# Minibinder variants against a *Solibaculum mannosilyticum* sigma-70 region 4 protein

The target is an RNA polymerase sigma-70 region 4 domain-containing protein from *Solibaculum mannosilyticum*.

Target sequence: MTAKEYLSRYLVAKREIDILLDQRQQLWEMMTKVTPTLQADRVQGGKPGKTEEIRAMYSDLENEIFERYKKMADLMLEVKHAIYGVQNDAQRRVLEYRYINGMTFEKIAVKTDYSWRQVCRIHGKALQKIKMS

Starting minibinder: QVAFASAVLPAIFVAFQIAQDSDPDDVEEIQRLLRRALDRVEQIGNGSEKAEAAKSLLRSLIREYREEEEADEDEDEDQ

A model of the two together, with the target as the first chain:
Amino acid sequence: MTAKEYLSRYLVAKREIDILLDQRQQLWEMMTKVTPTLQADRVQGGKPGKTEEIRAMYSDLENEIFERYKKMADLMLEVKHAIYGVQNDAQRRVLEYRYINGMTFEKIAVKTDYSWRQVCRIHGKALQKIKMS
Amino acid sequence: QVAFASAVLPAIFVAFQIAQDSDPDDVEEIQRLLRRALDRVEQIGNGSEKAEAAKSLLRSLIREYREEEEADEDEDEDQ
Repeated sequence: MTAKEYLSRYLVAKREIDILLDQRQQLWEMMTKVTPTLQADRVQGGKPGKTEEIRAMYSDLENEIFERYKKMADLMLEVKHAIYGVQNDAQRRVLEYRYINGMTFEKIAVKTDYSWRQVCRIHGKALQKIKMS
Repeated sequence: QVAFASAVLPAIFVAFQIAQDSDPDDVEEIQRLLRRALDRVEQIGNGSEKAEAAKSLLRSLIREYREEEEADEDEDEDQ
């Protein structure tokens, strides 16, 4: 595993959670968007109505999101610890902006008042200092 | 159930938004915001496994994040 792959694990996990959050929003819209399909769904006896099924899916998804947040918290702390082992201040800040804050190199350049080329060079040197545990 | 959706998940969401959006040099503001998120979960009280797990998660973020920011004050120069 490369240092870049190692440090990327937090934001990859965050991106995966963002997908689940989008799915939760879709279920919320289904639960609250009253299509006037009348109460026929609720009268189809024997099993929960469609609204009750959607509520159950929503609750299950919230539980999964919570478990994913716990795993993502572990990853964030792991990645932050690796970054904070880098002694050089500029290298450490570039890594944090990139792998914790999720900034593009262009945004990092603006934030630090470095040129884009300087950010790339600092980033490459910073990766060489990462100790993966 | 309502406390989970209305307090626990939003508090965790806010904690990670703080971690992503905050200036890493603003340690006191980060700690203040994370403590507020923890306080919201603490208002739920004991007895929920999810609320206790969320409190533990938030305390871990506050402690580990804070210790890392304090270490920044001991900067080595590249000389």

All structures and outcomes here come from computational predictions, and no affinity has been measured.

## Step 1: A5L/I12L/S60K

Binder A5 and I12 lie in helix 1 and S60 in helix 3, with no assignable contacts because the starting design cannot be placed reliably. The replacements are predicted to improve binding greatly and are carried forward.

L5 now rests against target E62, N63 and F66, and L12 against F66 and Y69. K60 forms a salt bridge with target D74 and contacts L77. Leucines on aromatic rings and a complementary charge plausibly anchor both helices, although their contributions cannot be separated.

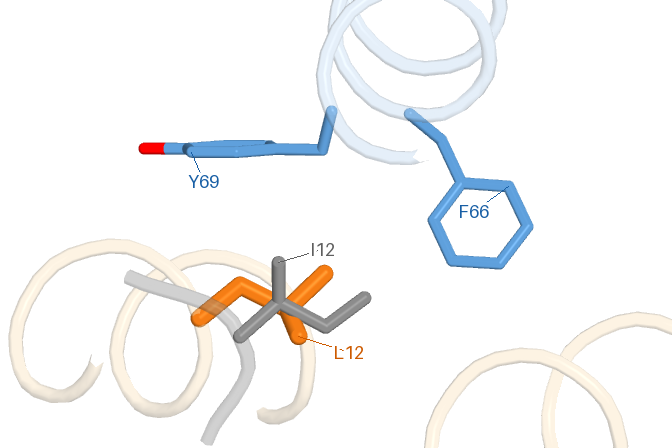
Binder I12L beside target F66 and Y69, with the old side chain gray, the new one orange and target residues blue. Each close-up shows one of several predicted models, with close polar atoms joined by dashes; the text counts only contacts that most of the models share.

## Step 2: Q20H

Q20, in helix 1, contacts target K14 and N101, hydrogen-bonding to K14 and, through its backbone, to N101. The mutant looks like an improvement in the model and becomes the best design so far.

H20 gives up the bond to K14 but keeps the other contacts and adds a hydrogen bond to the target N101 backbone. Its rigid, polar ring may fit this site better than flexible glutamine.

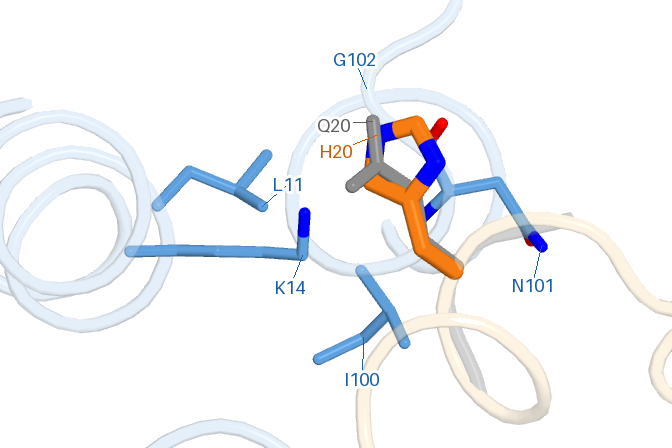
Binder Q20H with target L11, K14, I100, N101 and G102.

## Step 3: L5R/F16D/H20Y/K50W

Binder L5 and H20 make the contacts just described. F16, in helix 1, lies against target Y10, Y69, M72, A73 and M76, while K50, in helix 3, hydrogen-bonds to N63 and contacts F66. Predicted affinity is compromised, and the variant is discarded.

The binder adopts a different pose, with D16 pairing with target R98, Y20 lying near K4, Y99 and F105, and R5 and W50 disengaged. Charging two hydrophobic anchors probably disfavors the original site.

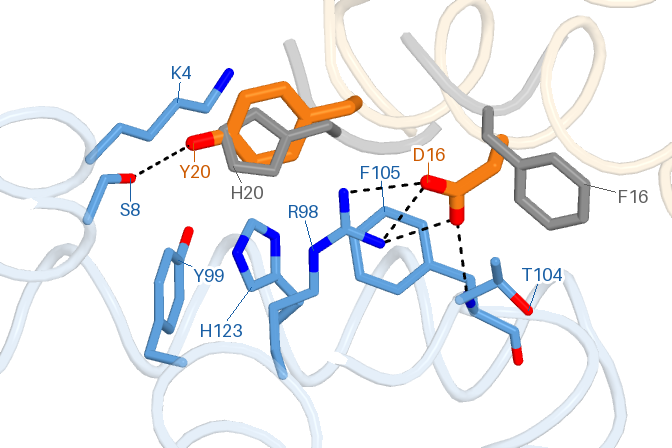
Binder H20Y and F16D, with the old binder laid onto the new pose, near target K4, S8, R98, Y99, T104, F105 and H123.

## Step 4: S6R

Binder S6, in helix 1, hydrogen-bonds to target E62. The replacement is predicted to make little difference to binding and is not kept.

R6 only grazes target W28, and binder L5 loses contact with N63. Despite the nearby glutamate, no salt bridge forms.

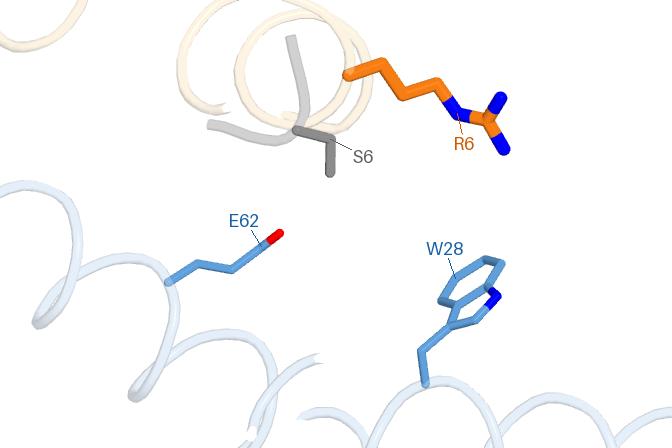
Binder S6R with target W28 and E62.

## Step 5: V8L/L57T/E64F

V8, in helix 1, brushes target F66. In helix 3, L57 contacts target Y69, K70 and A73, while E64 contacts L77 and hydrogen-bonds to H81. The modelled result looks about even, so the step 2 design stands.

L8 remains peripheral and T57 scarcely reaches the target, but F64 spreads across target L77, K80, H81 and Y84. Binder E68 gains a hydrogen bond to Y84 while approaching the like-charged E96. Gains and losses may cancel.

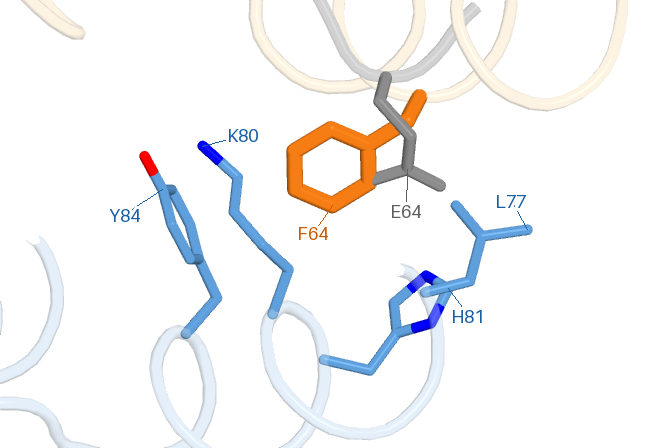
Binder E64F with target L77, K80, H81 and Y84.

## Step 6: L12I/F16M/S22N

Binder L12 and F16 cover the hydrophobic patch around target Y69, and the backbone of loop residue S22 hydrogen-bonds to target N101. Predicted affinity falls sharply, and the replacements are dropped.

No reliable complex emerges. Beta-branched isoleucine, also present in the unplaced starting design, may fit poorly at position 12, but this step does not isolate it.

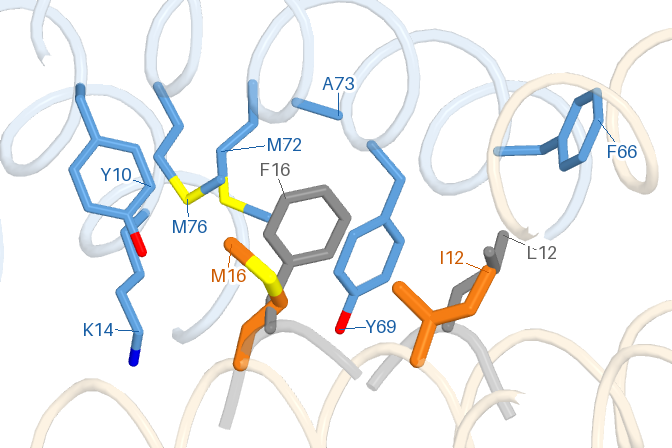
Binder F16M and L12I with target Y10, K14, F66, Y69, M72, A73 and M76.

## Step 7: P24L

Binder P24, in the loop after helix 1, sits against target E96 and Y97. The replacement is predicted to impair binding severely and is rejected.

The binder can no longer be placed with confidence. In this sequence, proline's rigidity may hold the loop in a useful shape.

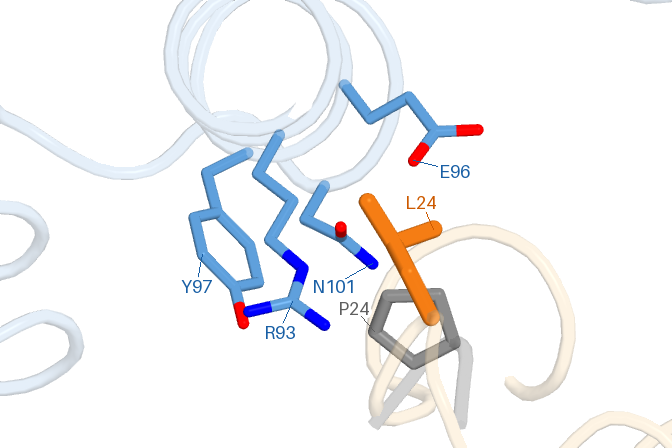
Binder P24L with target R93, E96, Y97 and N101.

## Step 8: V2Q/S6H/F13V/P24V

In helix 1, V2 has no persistent partner, S6 bonds to target E62 and F13 contacts target L21. Binder P24 again starts against E96 and Y97. The mutant looks like a large step backward in the model and is set aside.

Its placement is uncertain. Losing the proline could suffice, given step 7, though the other replacements may contribute.

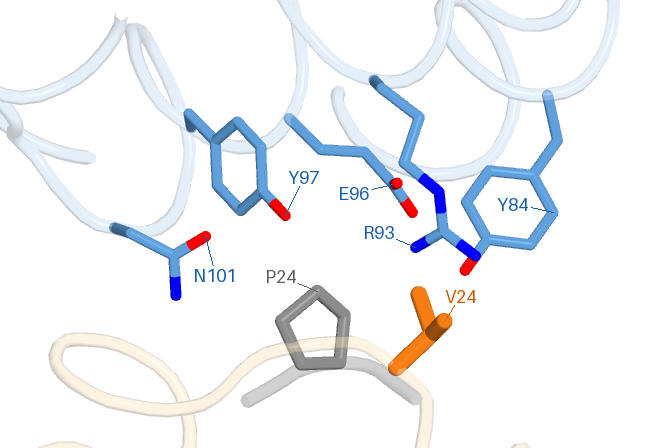
Binder P24V with target Y84, R93, E96, Y97 and N101.

## Step 9: V8R/F13W/K50F/A54T

Binder V8, K50 and A54 (helix 3) surround target F66, with K50 also bonding to N63, while binder F13 contacts L21. Predicted affinity is heavily compromised, leaving the best design so far unchanged.

No dependable pose remains to explain this. Crowding around F66 and loss of the N63 bond are possible causes.

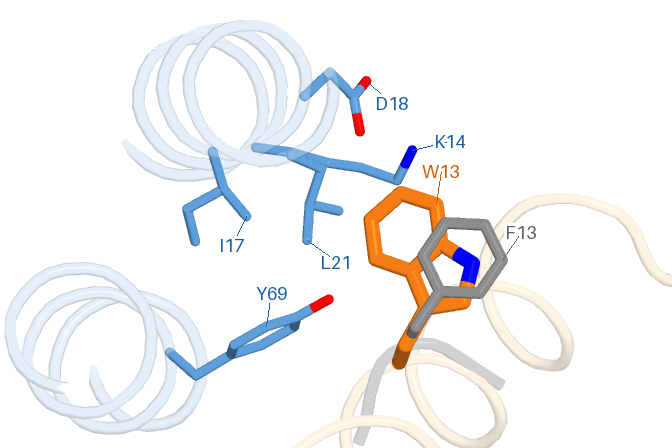
Binder F13W with target K14, I17, D18, L21 and Y69.

## Step 10: F16K

Binder F16 occupies the largely nonpolar site formed by target Y10, Y69, M72, A73 and M76. Lysine here is predicted to weaken binding greatly and is not adopted.

The model finds no convincing complex. This single replacement suggests that burying a charge here is costly, consistent with F16D in step 3.

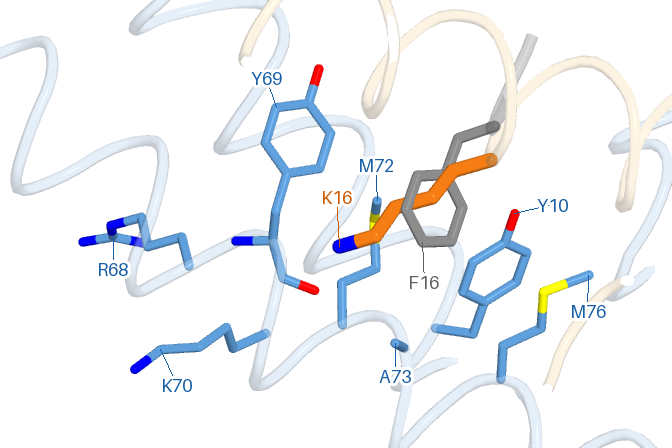
Binder F16K, laid onto the earlier design's pose, with target Y10, R68, Y69, K70, M72, A73 and M76.

## Step 11: A11L/F13A/E64F

A11, in helix 1, makes no lasting target contact, F13 touches target L21, and E64 meets target L77 and H81. The mutant looks like an improvement in predicted binding and becomes the best design so far.

L11 stays off the interface, F64 contacts target L77 and K80, and the A13 backbone hydrogen-bonds to target Y69. Binder S6 gains bonds to R24, Y58 and E62, while F16 loses Y10. Removing bulk at position 13 may let helix 1 settle differently, but no replacement can be credited alone.

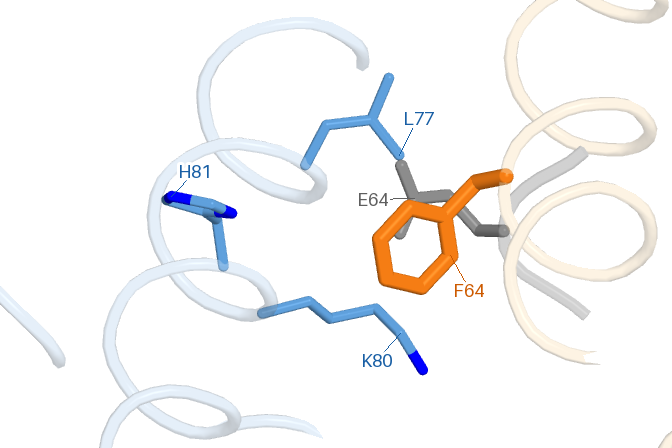
Binder E64F with target L77, K80 and H81.

## Step 12: S6R

Binder S6 now hydrogen-bonds to target Y58 and E62 and, through its backbone, to R24 and E62. Predicted affinity drops steeply, and the step 11 design is retained.

R6 lies against target W28 instead. Binder A13 loses its bond to Y69, and binder E68 nears the like-charged E96. The replacement probably costs more than in step 4 because serine now supports a richer hydrogen-bond network.

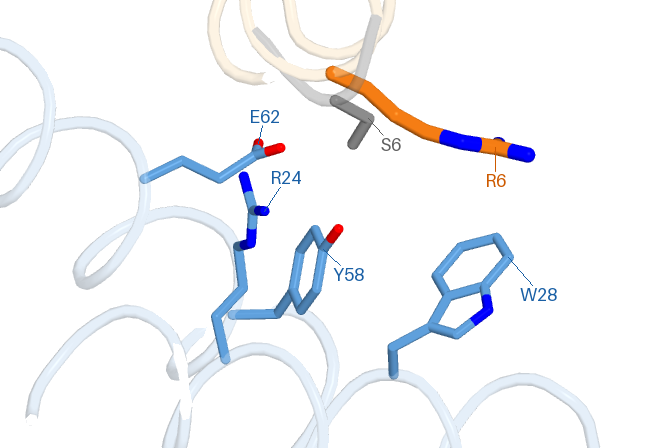
Binder S6R with target R24, W28, Y58 and E62.

## Step 13: P10M/L12N/F16L/F64L

P10, in helix 1, grazes target R24. Binder L12 contacts F66 and Y69, F16 contacts Y69, M72, A73 and M76, and F64 contacts L77 and K80. The replacements are predicted to impair binding severely and are discarded.

The pose becomes indeterminate. Polar asparagine against the target's aromatic rings is a plausible cause, though it is not tested alone.

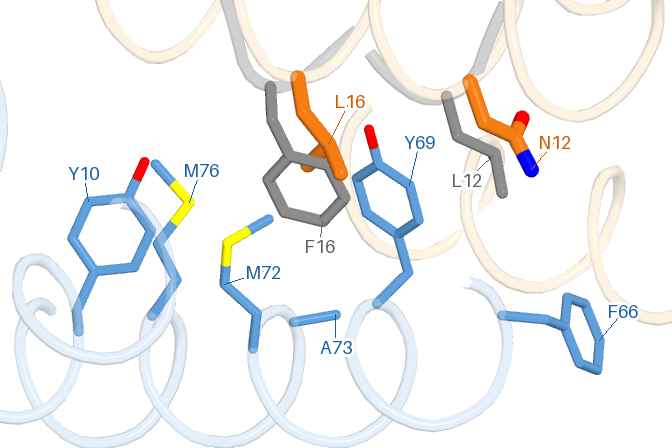
Binder F16L and L12N with target Y10, F66, Y69, M72, A73 and M76.

## Step 14: S6R/F16L/D23T/P24L

Binder S6 and F16 hold the contacts given in steps 12 and 13. In the loop, D23 forms a salt bridge with target K111, and P24 contacts E96 and Y97. The mutant looks like an improvement in the model, and all four replacements are carried forward.

R6 now forms a salt bridge with target E62 and lies against Y58, while L16 retains Y69, M72 and A73. T23 disengages and L24 moves to target Y84. Binder H20 exchanges its backbone bond to N101 for a hydrogen bond to Y10, and the A19 backbone bonds to K80, although binder A13 and Q17 lose their hydrogen bonds.

S6R and P24L have each been unfavorable alone. Together with the other replacements, they may suit a rearranged interface in which both side chains find new partners.

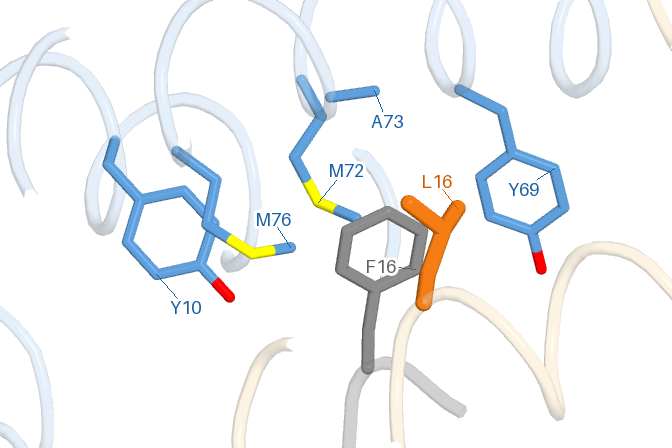
Binder F16L with target Y10, Y69, M72, A73 and M76.

## Step 15: A19N/A54H/E68L

A19, in helix 1, contacts target M76 and bonds to K80 through its backbone. In helix 3, A54 contacts target F66 and E68 brushes Y84. Predicted affinity is strongly compromised, so the step 14 design stands.

H54 still meets F66 and L68 rests on Y84, but N19 disengages. Binder L5 loses N63 and F66, and R6 loses Y58. Larger side chains at the two alanine positions may push helix 1 out of place.

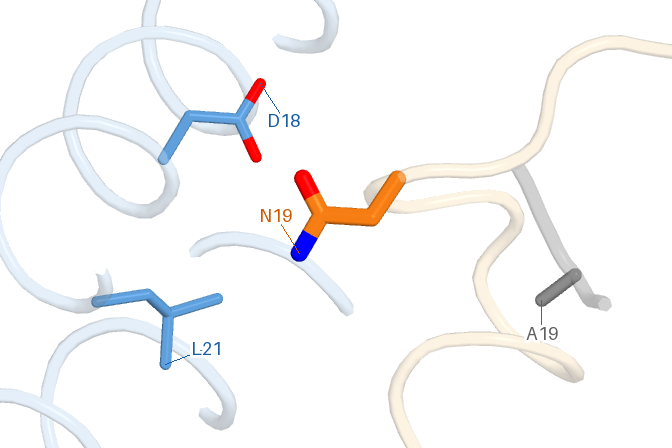
Binder A19N, with the old binder laid onto the new pose, near target D18 and L21.

## Step 16: A13G/L57T/L61I/Y65F

Binder A13 lightly touches target Y69. In helix 3, L57 contacts target K70 and A73, L61 contacts L77, and Y65 hydrogen-bonds to K80. The replacements are predicted to leave binding about the same and are not kept.

All four new residues touch the target only lightly, and F65 lacks the hydroxyl that bonded to K80. A new bond from the binder H20 backbone to K80 and contact between binder E68 and target H81 may compensate.

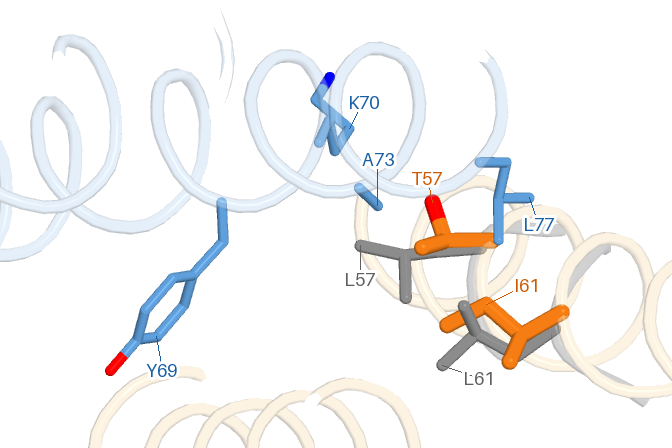
Binder L57T and L61I with target Y69, K70, A73 and L77.

## What the predictions favor

The best design overall comes from step 14, with a confidently modelled interface and far better predicted binding than the start.

Final sequence: QVAFLRAVLPLLAVALQIAHDSTLDDVEEIQRLLRRALDRVEQIGNGSEKAEAAKSLLRKLIRFYREEEEADEDEDEDQ

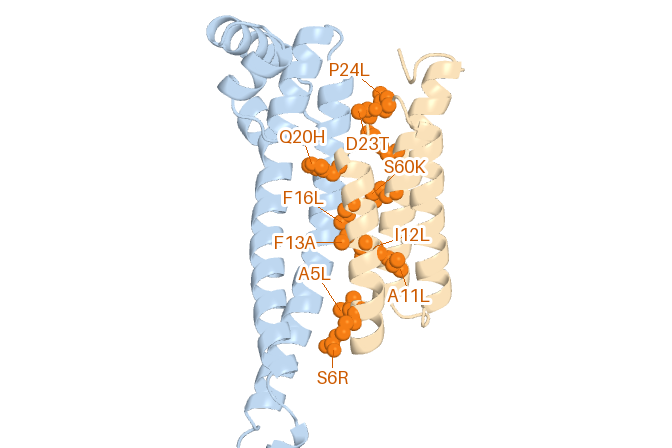
The whole final complex, with the target pale blue, the binder pale orange and side chains that differ from the start as orange spheres.

The predictions favor a hydrophobic stripe on binder helix 1, with L5, L9, L12 and L16 covering the target helix from E62 to A73, especially F66 and Y69. Position 16 accommodates phenylalanine or, in the final setting, leucine. On helix 3, A53 and A54 meet target F66, L57 meets K70 and A73, and L61 and F64 cover L77, with F64 reaching Y84. Positions 57 and 61 appear more forgiving.

Polar partners border this core: binder R6 with target E62, H20 with Y10, K50 with N63, K60 with D74, and Y65 and the A19 and S22 backbones with K80.

The clearest thing to avoid is charge at binder position 16. Grouped replacements also argue, less firmly, against charge at 5, isoleucine or asparagine at 12, and larger residues at 19 and 54. Arginine at 6 and leucine at 24 are favored only in the step 14 combination, so neither should be assumed to transfer alone.